Antibody Fv variants against a Par3/HAL N-terminal domain-containing protein

The target, a protostome Par3/HAL N-terminal domain-containing protein or one domain of it: MKVSVRVRGEWLAVPCRDGRQTVRWLGEEALRRYMKLKPSSFLDGRTEKVYQVRKTRGGAIIDGDDIIRNVLDDNEFLSVGTCRAITEKQTRAPP

The starting Fv: VH: EVQLVESGGGLVKPGGSLRLSCAASGFTFSNFYMHWVRQTPEKRLEWVATIDEDGDETYFPDSVKGRFTISRDNAKNSLYLQMNSLRAEDTAVYYCARDLGAGFGDADGGMDVWGQGTTVTVSS VL: DIVMTQTPLSLSVTPGQPASISCKSSQRHVGDYMILLVNWYLQKPGQSPQLLIYYTSNRESGVPDRFSGSGSGTDFTLKISRVEAEDVGVYYCMQVRLGKLTFGGGTKVEIK

Predicted complex (target, then binder):
Amino acid sequence: MKVSVRVRGEWLAVPCRDGRQTVRWLGEEALRRYMKLKPSSFLDGRTEKVYQVRKTRGGAIIDGDDIIRNVLDDNEFLSVGTCRAITEKQTRAPP
Amino acid sequence: EVQLVESGGGLVKPGGSLRLSCAASGFTFSNFYMHWVRQTPEKRLEWVATIDEDGDETYFPDSVKGRFTISRDNAKNSLYLQMNSLRAEDTAVYYCARDLGAGFGDADGGMDVWGQGTTVTVSS
Amino acid sequence: DIVMTQTPLSLSVTPGQPASISCKSSQRHVGDYMILLVNWYLQKPGQSPQLLIYYTSNRESGVPDRFSGSGSGTDFTLKISRVEAEDVGVYYCMQVRLGKLTFGGGTKVEIK
Repeated sequence: MKVSVRVRGEWLAVPCRDGRQTVRWLGEEALRRYMKLKPSSFLDGRTEKVYQVRKTRGGAIIDGDDIIRNVLDDNEFLSVGTCRAITEKQTRAPP
Repeated sequence: EVQLVESGGGLVKPGGSLRLSCAASGFTFSNFYMHWVRQTPEKRLEWVATIDEDGDETYFPDSVKGRFTISRDNAKNSLYLQMNSLRAEDTAVYYCARDLGAGFGDADGGMDVWGQGTTVTVSS
Repeated sequence: DIVMTQTPLSLSVTPGQPASISCKSSQRHVGDYMILLVNWYLQKPGQSPQLLIYYTSNRESGVPDRFSGSGSGTDFTLKISRVEAEDVGVYYCMQVRLGKLTFGGGTKVEIK
């Protein structure tokens, strides 16, 4: 299975194979792919971290401990929040 | 019911200025990026401006950058477009539109709700 | 500078017949996993544009299932399985990208 994930304004295809990984793994994999696409954005040596995964339309938060195939369908559209993408700190939740 | 109502259009001479307003209702305005989109007399649609939920980030195409300013007043559920140094090619119907993505720091969804439009004519 | 090219510029369709509209992006596809997304809008005569399809293939709420979107890479298609009189208007694709929302030139659909 494969999902479409937005990270910091870019849309990425993220293969999930049989979907037995966690949603946390999915967010981290999307971030890894983004960092390979945009390496110059991270040259200052700071660590990027995923803080949240959401469905892009409607904004439903998906628990990082959930198993992908149990909560997501093939070709889902997701958004990944990272510490460096959110200047207002991780304590502010989107609606 | 979600509604967007534009106002402030009119006739203006080249080099002039005009301020458009958009009144929003039926949704939590402060949760959404907002856009301005214009439709030329040739019926082409052109994106004009984007503003984030609290007004900190704004985006413009090169054709209007430096001449147009977008702002919002969340207490009044209102969106604004200040247009300066107007040119004949700015003649269009101007639409206010809501972004379909629910406020995650980036506009990337496009428009789901559009207003009725307000007409701007720039002519000598 | 991204250009979205729609074809055809116009369609004249007998009621009940299918219609297909193409939209192509000039954006280069970089990386094996970067994807491009488009929305489709319909502007009926005398109305504002309305969202039909978002993120290439998702129907907006209230849009009949005779409308479908598809695409990959830089090539995108809107299909209407059976055109009805209420489907008349101008169809626009729009590439979704932060700070660079870009519309196609439009496709006028008429009933014969």

The site spans target strands bearing R6, W11, R54 and F77, loops bearing G9 and R57, and a helix bearing R33 and L37. Numbering is sequential along each chain. All structures and binding outcomes here are predictions from a modeled interface, not measurements.

The first mutant is heavy-chain N31V + light-chain E60Q. N31 grazes target P95, and E60 forms a salt bridge with target R57. Predicted binding is essentially unchanged, so the starting design stays. V31 has no lasting contact, while Q60 hydrogen-bonds to R57, which may compensate for the lost charge pair.

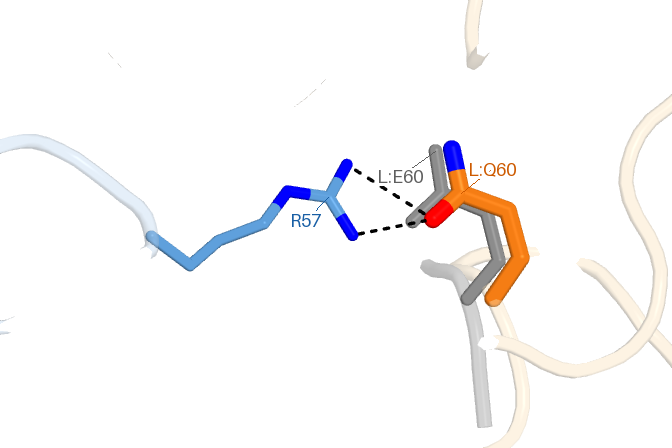
Light-chain E60Q beside target R57, with the old side chain gray, the new one orange and the target blue. In every panel, a dashed line is a polar contact in that particular model; only those that persist from model to model count as bonds in the text.

In light-chain Y33R + L37Y, the original Y33 rests on target L12 and R33 and pairs its backbone with target A13, while light-chain L37 lies against target W11 and F77. Predicted affinity decreases sharply. The Fv cannot be placed reliably, so its new contacts are unknown. Repulsion from target R33 or crowding at W11 could be responsible.

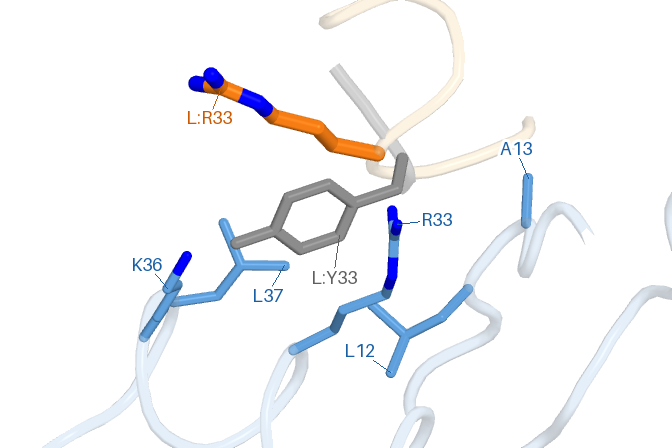
Light-chain Y33R with target L12, A13, R33, K36 and L37.

Next comes heavy-chain L100E + light-chain V30L. L100 lies against target R57 and hydrogen-bonds to it through its backbone; V30 brushes target L37. Predicted binding is improved, and both substitutions are carried forward. E100 still rests on R57 and bonds backbone to backbone with target G58, while L30 makes no regular contact. An acid plausibly suits this basic loop, although heavy-chain D112 loses its salt bridge there and neither substitution is tested alone.

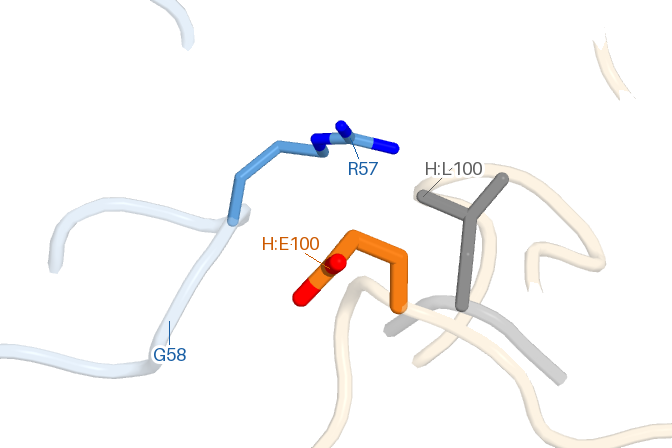
Heavy-chain L100E with target R57 and G58.

Light-chain L37W + E60Y replaces the leucine against target W11 and F77 and the glutamate paired with target R57. By the model, this mutant is far less likely to bind than the best design so far. No dependable structure emerges, but tryptophan may be too bulky for the leucine's space, and tyrosine cannot keep the salt bridge.

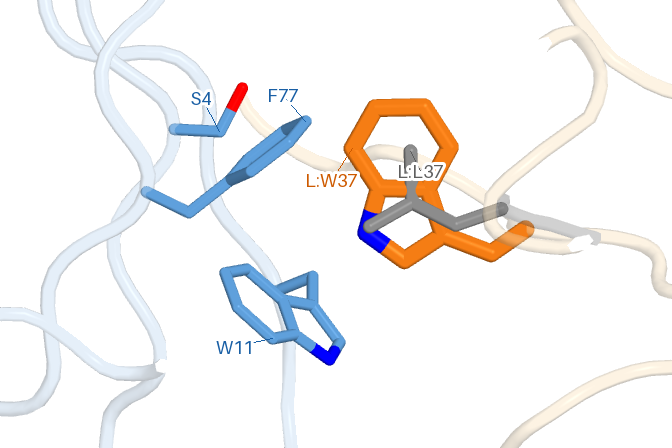
Light-chain L37W with target S4, W11 and F77.

Heavy-chain G103L + light-chain Y55F alters a glycine without a regular target partner and a tyrosine touching target W11, R57 and F77. Predicted binding is greatly reduced. L103 finds no partner, and F55 keeps the ring's contacts and adds target T56, but the Fv shifts and light-chain Y33 leaves target K36. Either the glycine's flexibility or the tyrosine's hydroxyl may help position the Fv.

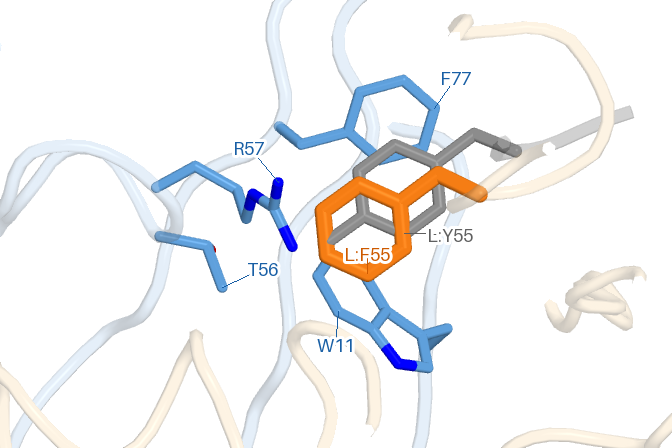
Light-chain Y55F with target W11, T56, R57 and F77.

Light-chain L37S + Y55R changes two residues that cover target W11 and F77, with Y55 also meeting target R57. The mutant is a much poorer predicted binder, and its placement is uncertain. A small polar residue and a cation probably cover the aromatic patch badly, and the arginine may also repel R57.

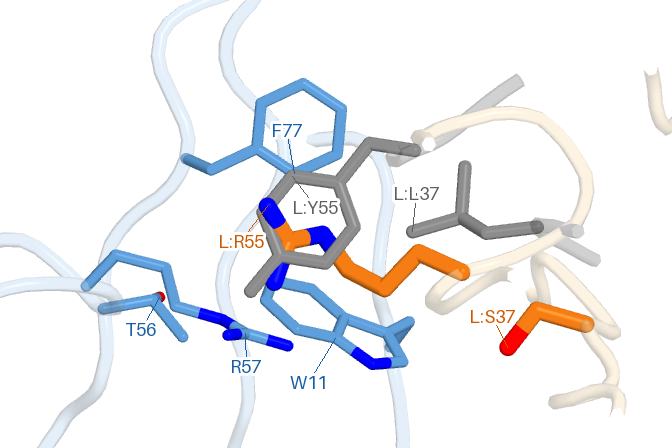
Light-chain L37S + Y55R with target W11, T56, R57 and F77.

Heavy-chain G105D adds an acid where glycine only skims target R54. Predicted affinity decreases. D105 forms no persistent contact, though light-chain M34 regains its contact with target L37. The contacts do not explain the loss; the loop may need glycine's backbone freedom.

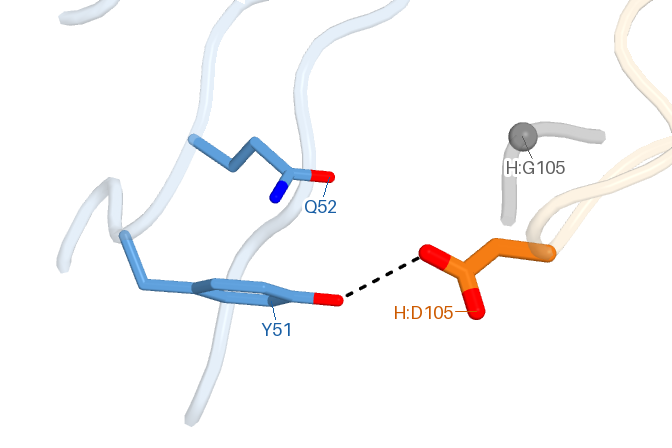
Heavy-chain G105D near target Y51 and Q52, with the old binder laid onto the new pose.

In heavy-chain E100S + D106E, the outgoing E100 touches target R57 and G58, and D106 lies against target R6. Predicted binding is about the same, and the pair is not kept. S100 hydrogen-bonds to R57 and E106 to the backbone of target G9. A gain at one position may offset a loss at the other.

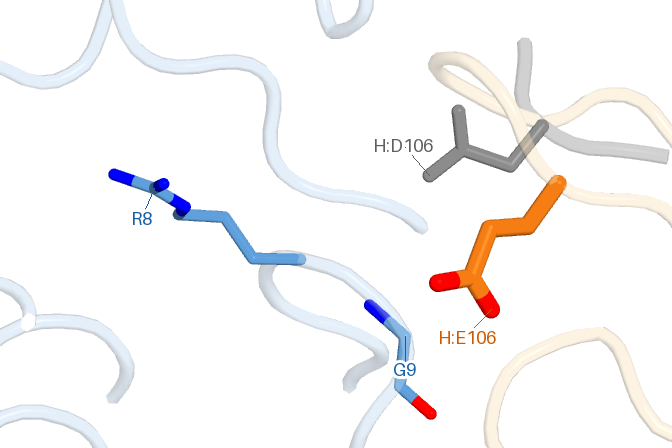
Heavy-chain D106E near target R8 and G9, with the old binder laid onto the new pose.

Heavy-chain D106E alone lengthens the acid beside target R6 while leaving E100 in place. Predicted affinity increases, and this becomes the best design so far. E106 touches both R6 and target G9, so the extra methylene seems to supply useful reach. This also suggests that E100S carries a cost in the previous mutant.

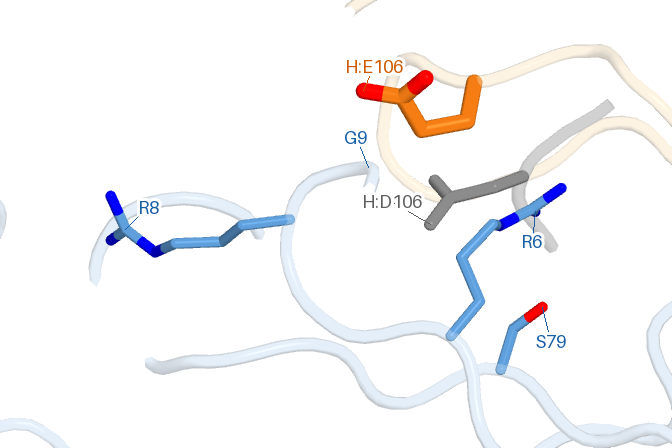
Heavy-chain D106E with target R6, R8, G9 and S79.

Heavy-chain E100Q + E106D neutralizes the residue at target R57 and G58 and shortens the one at target R6 and G9. The pair is expected to reduce affinity greatly. Q100 stays against R57 without the G58 backbone bond, and D106 forms a salt bridge with R6 but leaves G9. That charge pair apparently cannot make up for the losses.

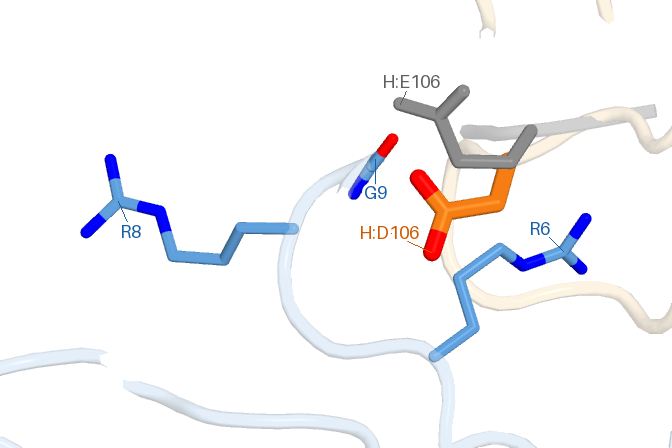
Heavy-chain E106D with target R6, R8 and G9.

In heavy-chain E53D + light-chain I35V, E53 has no regular partner, while I35 pairs its backbone with target W11 and rests on W11 and L12. Predicted binding is much reduced. D53 remains unengaged, and V35 keeps those contacts and adds target A13. However, the Fv moves, and heavy-chain F104 loses target Q52, S79 and V80. That loss elsewhere may explain why two conservative substitutions cost so much.

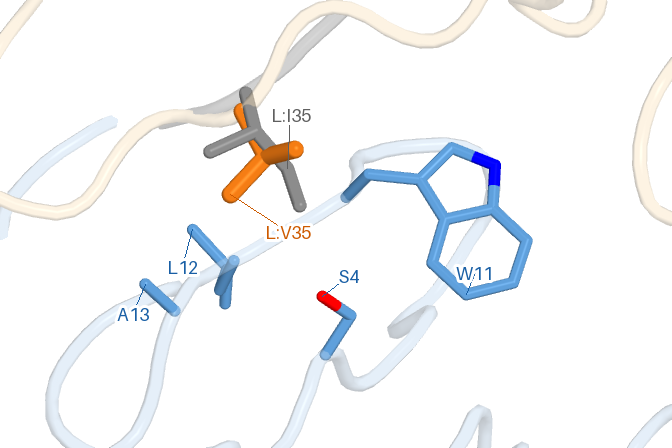
Light-chain I35V with target S4, W11, L12 and A13.

Heavy-chain D54Q + G109W replaces an aspartate that now has no lasting contact and a glycine whose backbone hydrogen-bonds to target R57. The mutant is a poorer predicted binder. Neither new residue engages the target. Losing the R57 bond may outweigh new bonds from heavy-chain E106 and A107 to target R6.

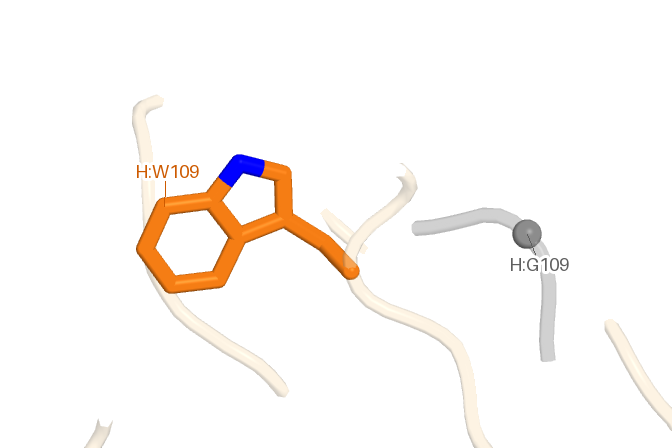
Heavy-chain G109W, with the old binder laid onto the new pose and no target residue near enough to draw.

Heavy-chain G101F puts a ring on a residue whose backbone hydrogen-bonds to target R6. Predicted binding is effectively unchanged, so glycine stays. F101 keeps that bond and leans on target R57, while light-chain Y55 moves from R57 to target T56. The ring seems to trade one contact for another.

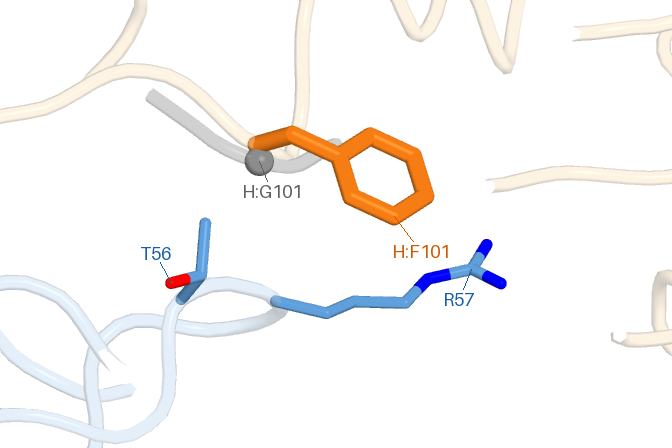
Heavy-chain G101F with target T56 and R57.

Heavy-chain E106D + light-chain D32S shortens the acid on target R6 and G9 and removes one that grazes target L37. Predicted affinity decreases steeply. D106 makes a salt bridge with R6 and a hydrogen bond to target S79, S32 has no stable contact, and heavy-chain D108 loses its own bridge to R6. The shorter acid may compete with D108 while leaving G9 uncovered, though D32S could contribute.

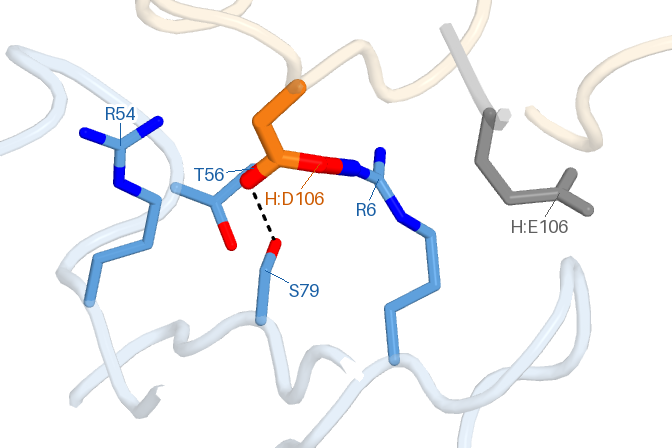
Heavy-chain E106D with target R6, R54, T56 and S79, the old binder laid onto the new pose.

Heavy-chain E106Y + light-chain R97H changes the same glutamate at target R6 and G9, along with an arginine that pairs with target E10 but sits near target K38. By the model, the mutant is more likely to bind, and both substitutions are kept. Y106 lies on target R8 and G9, H97 hydrogen-bonds to E10, and light-chain L98 now meets G9 and E10. Broader packing and less repulsion from K38 could both help.

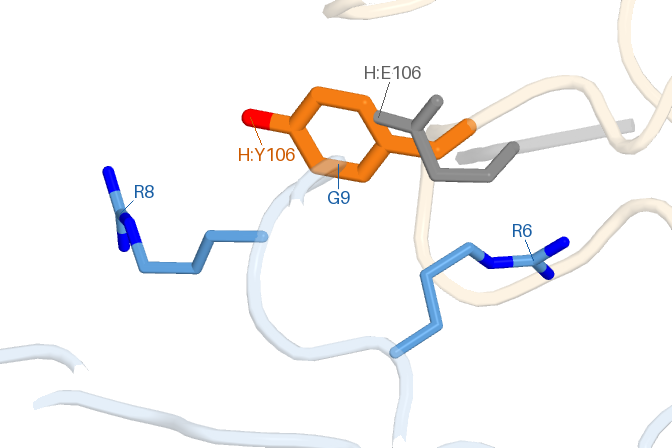
Heavy-chain E106Y with target R6, R8 and G9.

Heavy-chain F104Y adds a hydroxyl to a ring nestled among target Y51, Q52, R54, S79, V80 and G81. Predicted binding is about the same, and phenylalanine stays. Y104 keeps those contacts and adds hydrogen bonds to Q52 and R54, which perhaps only repay the cost of taking the hydroxyl out of water.

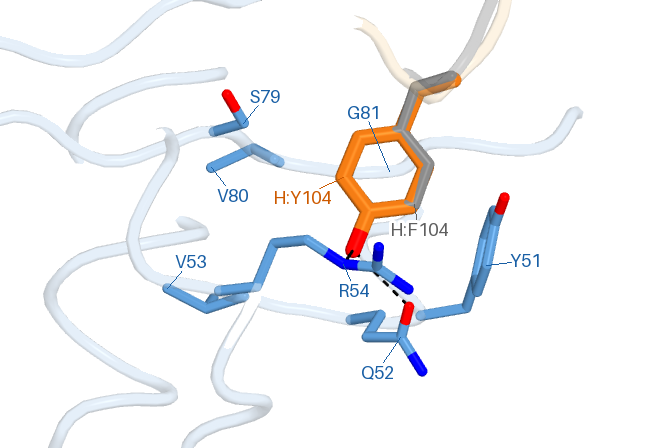
Heavy-chain F104Y with target Y51, Q52, R54, S79, V80 and G81.

The best design overall is a far better predicted binder than the start and carries heavy-chain L100E + D106Y and light-chain V30L + R97H: VH: EVQLVESGGGLVKPGGSLRLSCAASGFTFSNFYMHWVRQTPEKRLEWVATIDEDGDETYFPDSVKGRFTISRDNAKNSLYLQMNSLRAEDTAVYYCARDEGAGFGYADGGMDVWGQGTTVTVSS VL: DIVMTQTPLSLSVTPGQPASISCKSSQRHLGDYMILLVNWYLQKPGQSPQLLIYYTSNRESGVPDRFSGSGSGTDFTLKISRVEAEDVGVYYCMQVHLGKLTFGGGTKVEIK

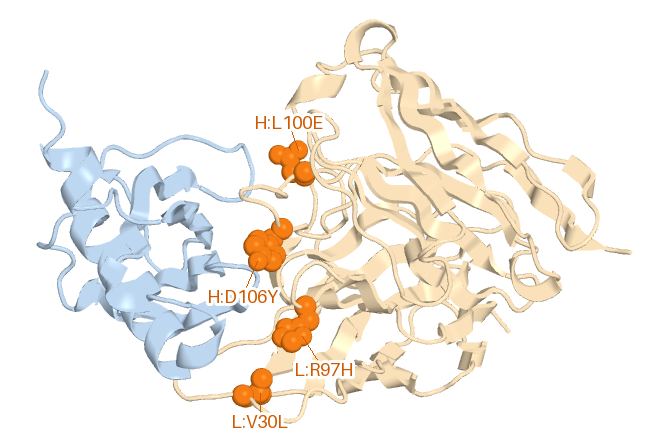
The final complex, with the target pale blue, the binder pale orange and side chains that differ from the start as orange spheres.

The predictions favor hydrophobic cover for target W11 and F77, supplied by leucine at light-chain 37 and tyrosine at 55, with light-chain Y33 and I35 pairing their backbones along the target strand. Heavy-chain 104 suits an aromatic ring, either phenylalanine or tyrosine. Acids suit the target arginines: heavy-chain D108 at R6, and heavy-chain E100 and light-chain E60 at R57, though glutamine appears tolerated at 60. At heavy-chain 106, the favored side chains reach target G9, whether glutamate or tyrosine accompanied by light-chain H97.

The predictions argue against aspartate at heavy-chain 105 or 106. On evidence from paired substitutions only, they also disfavor bulky residues at heavy-chain 103 and 109, aromatic residues or serine at light-chain 37, arginine at light-chain 33 or 55, and trimming light-chain I35 or Y55. An added hydrogen bond or salt bridge does not by itself promise better predicted binding.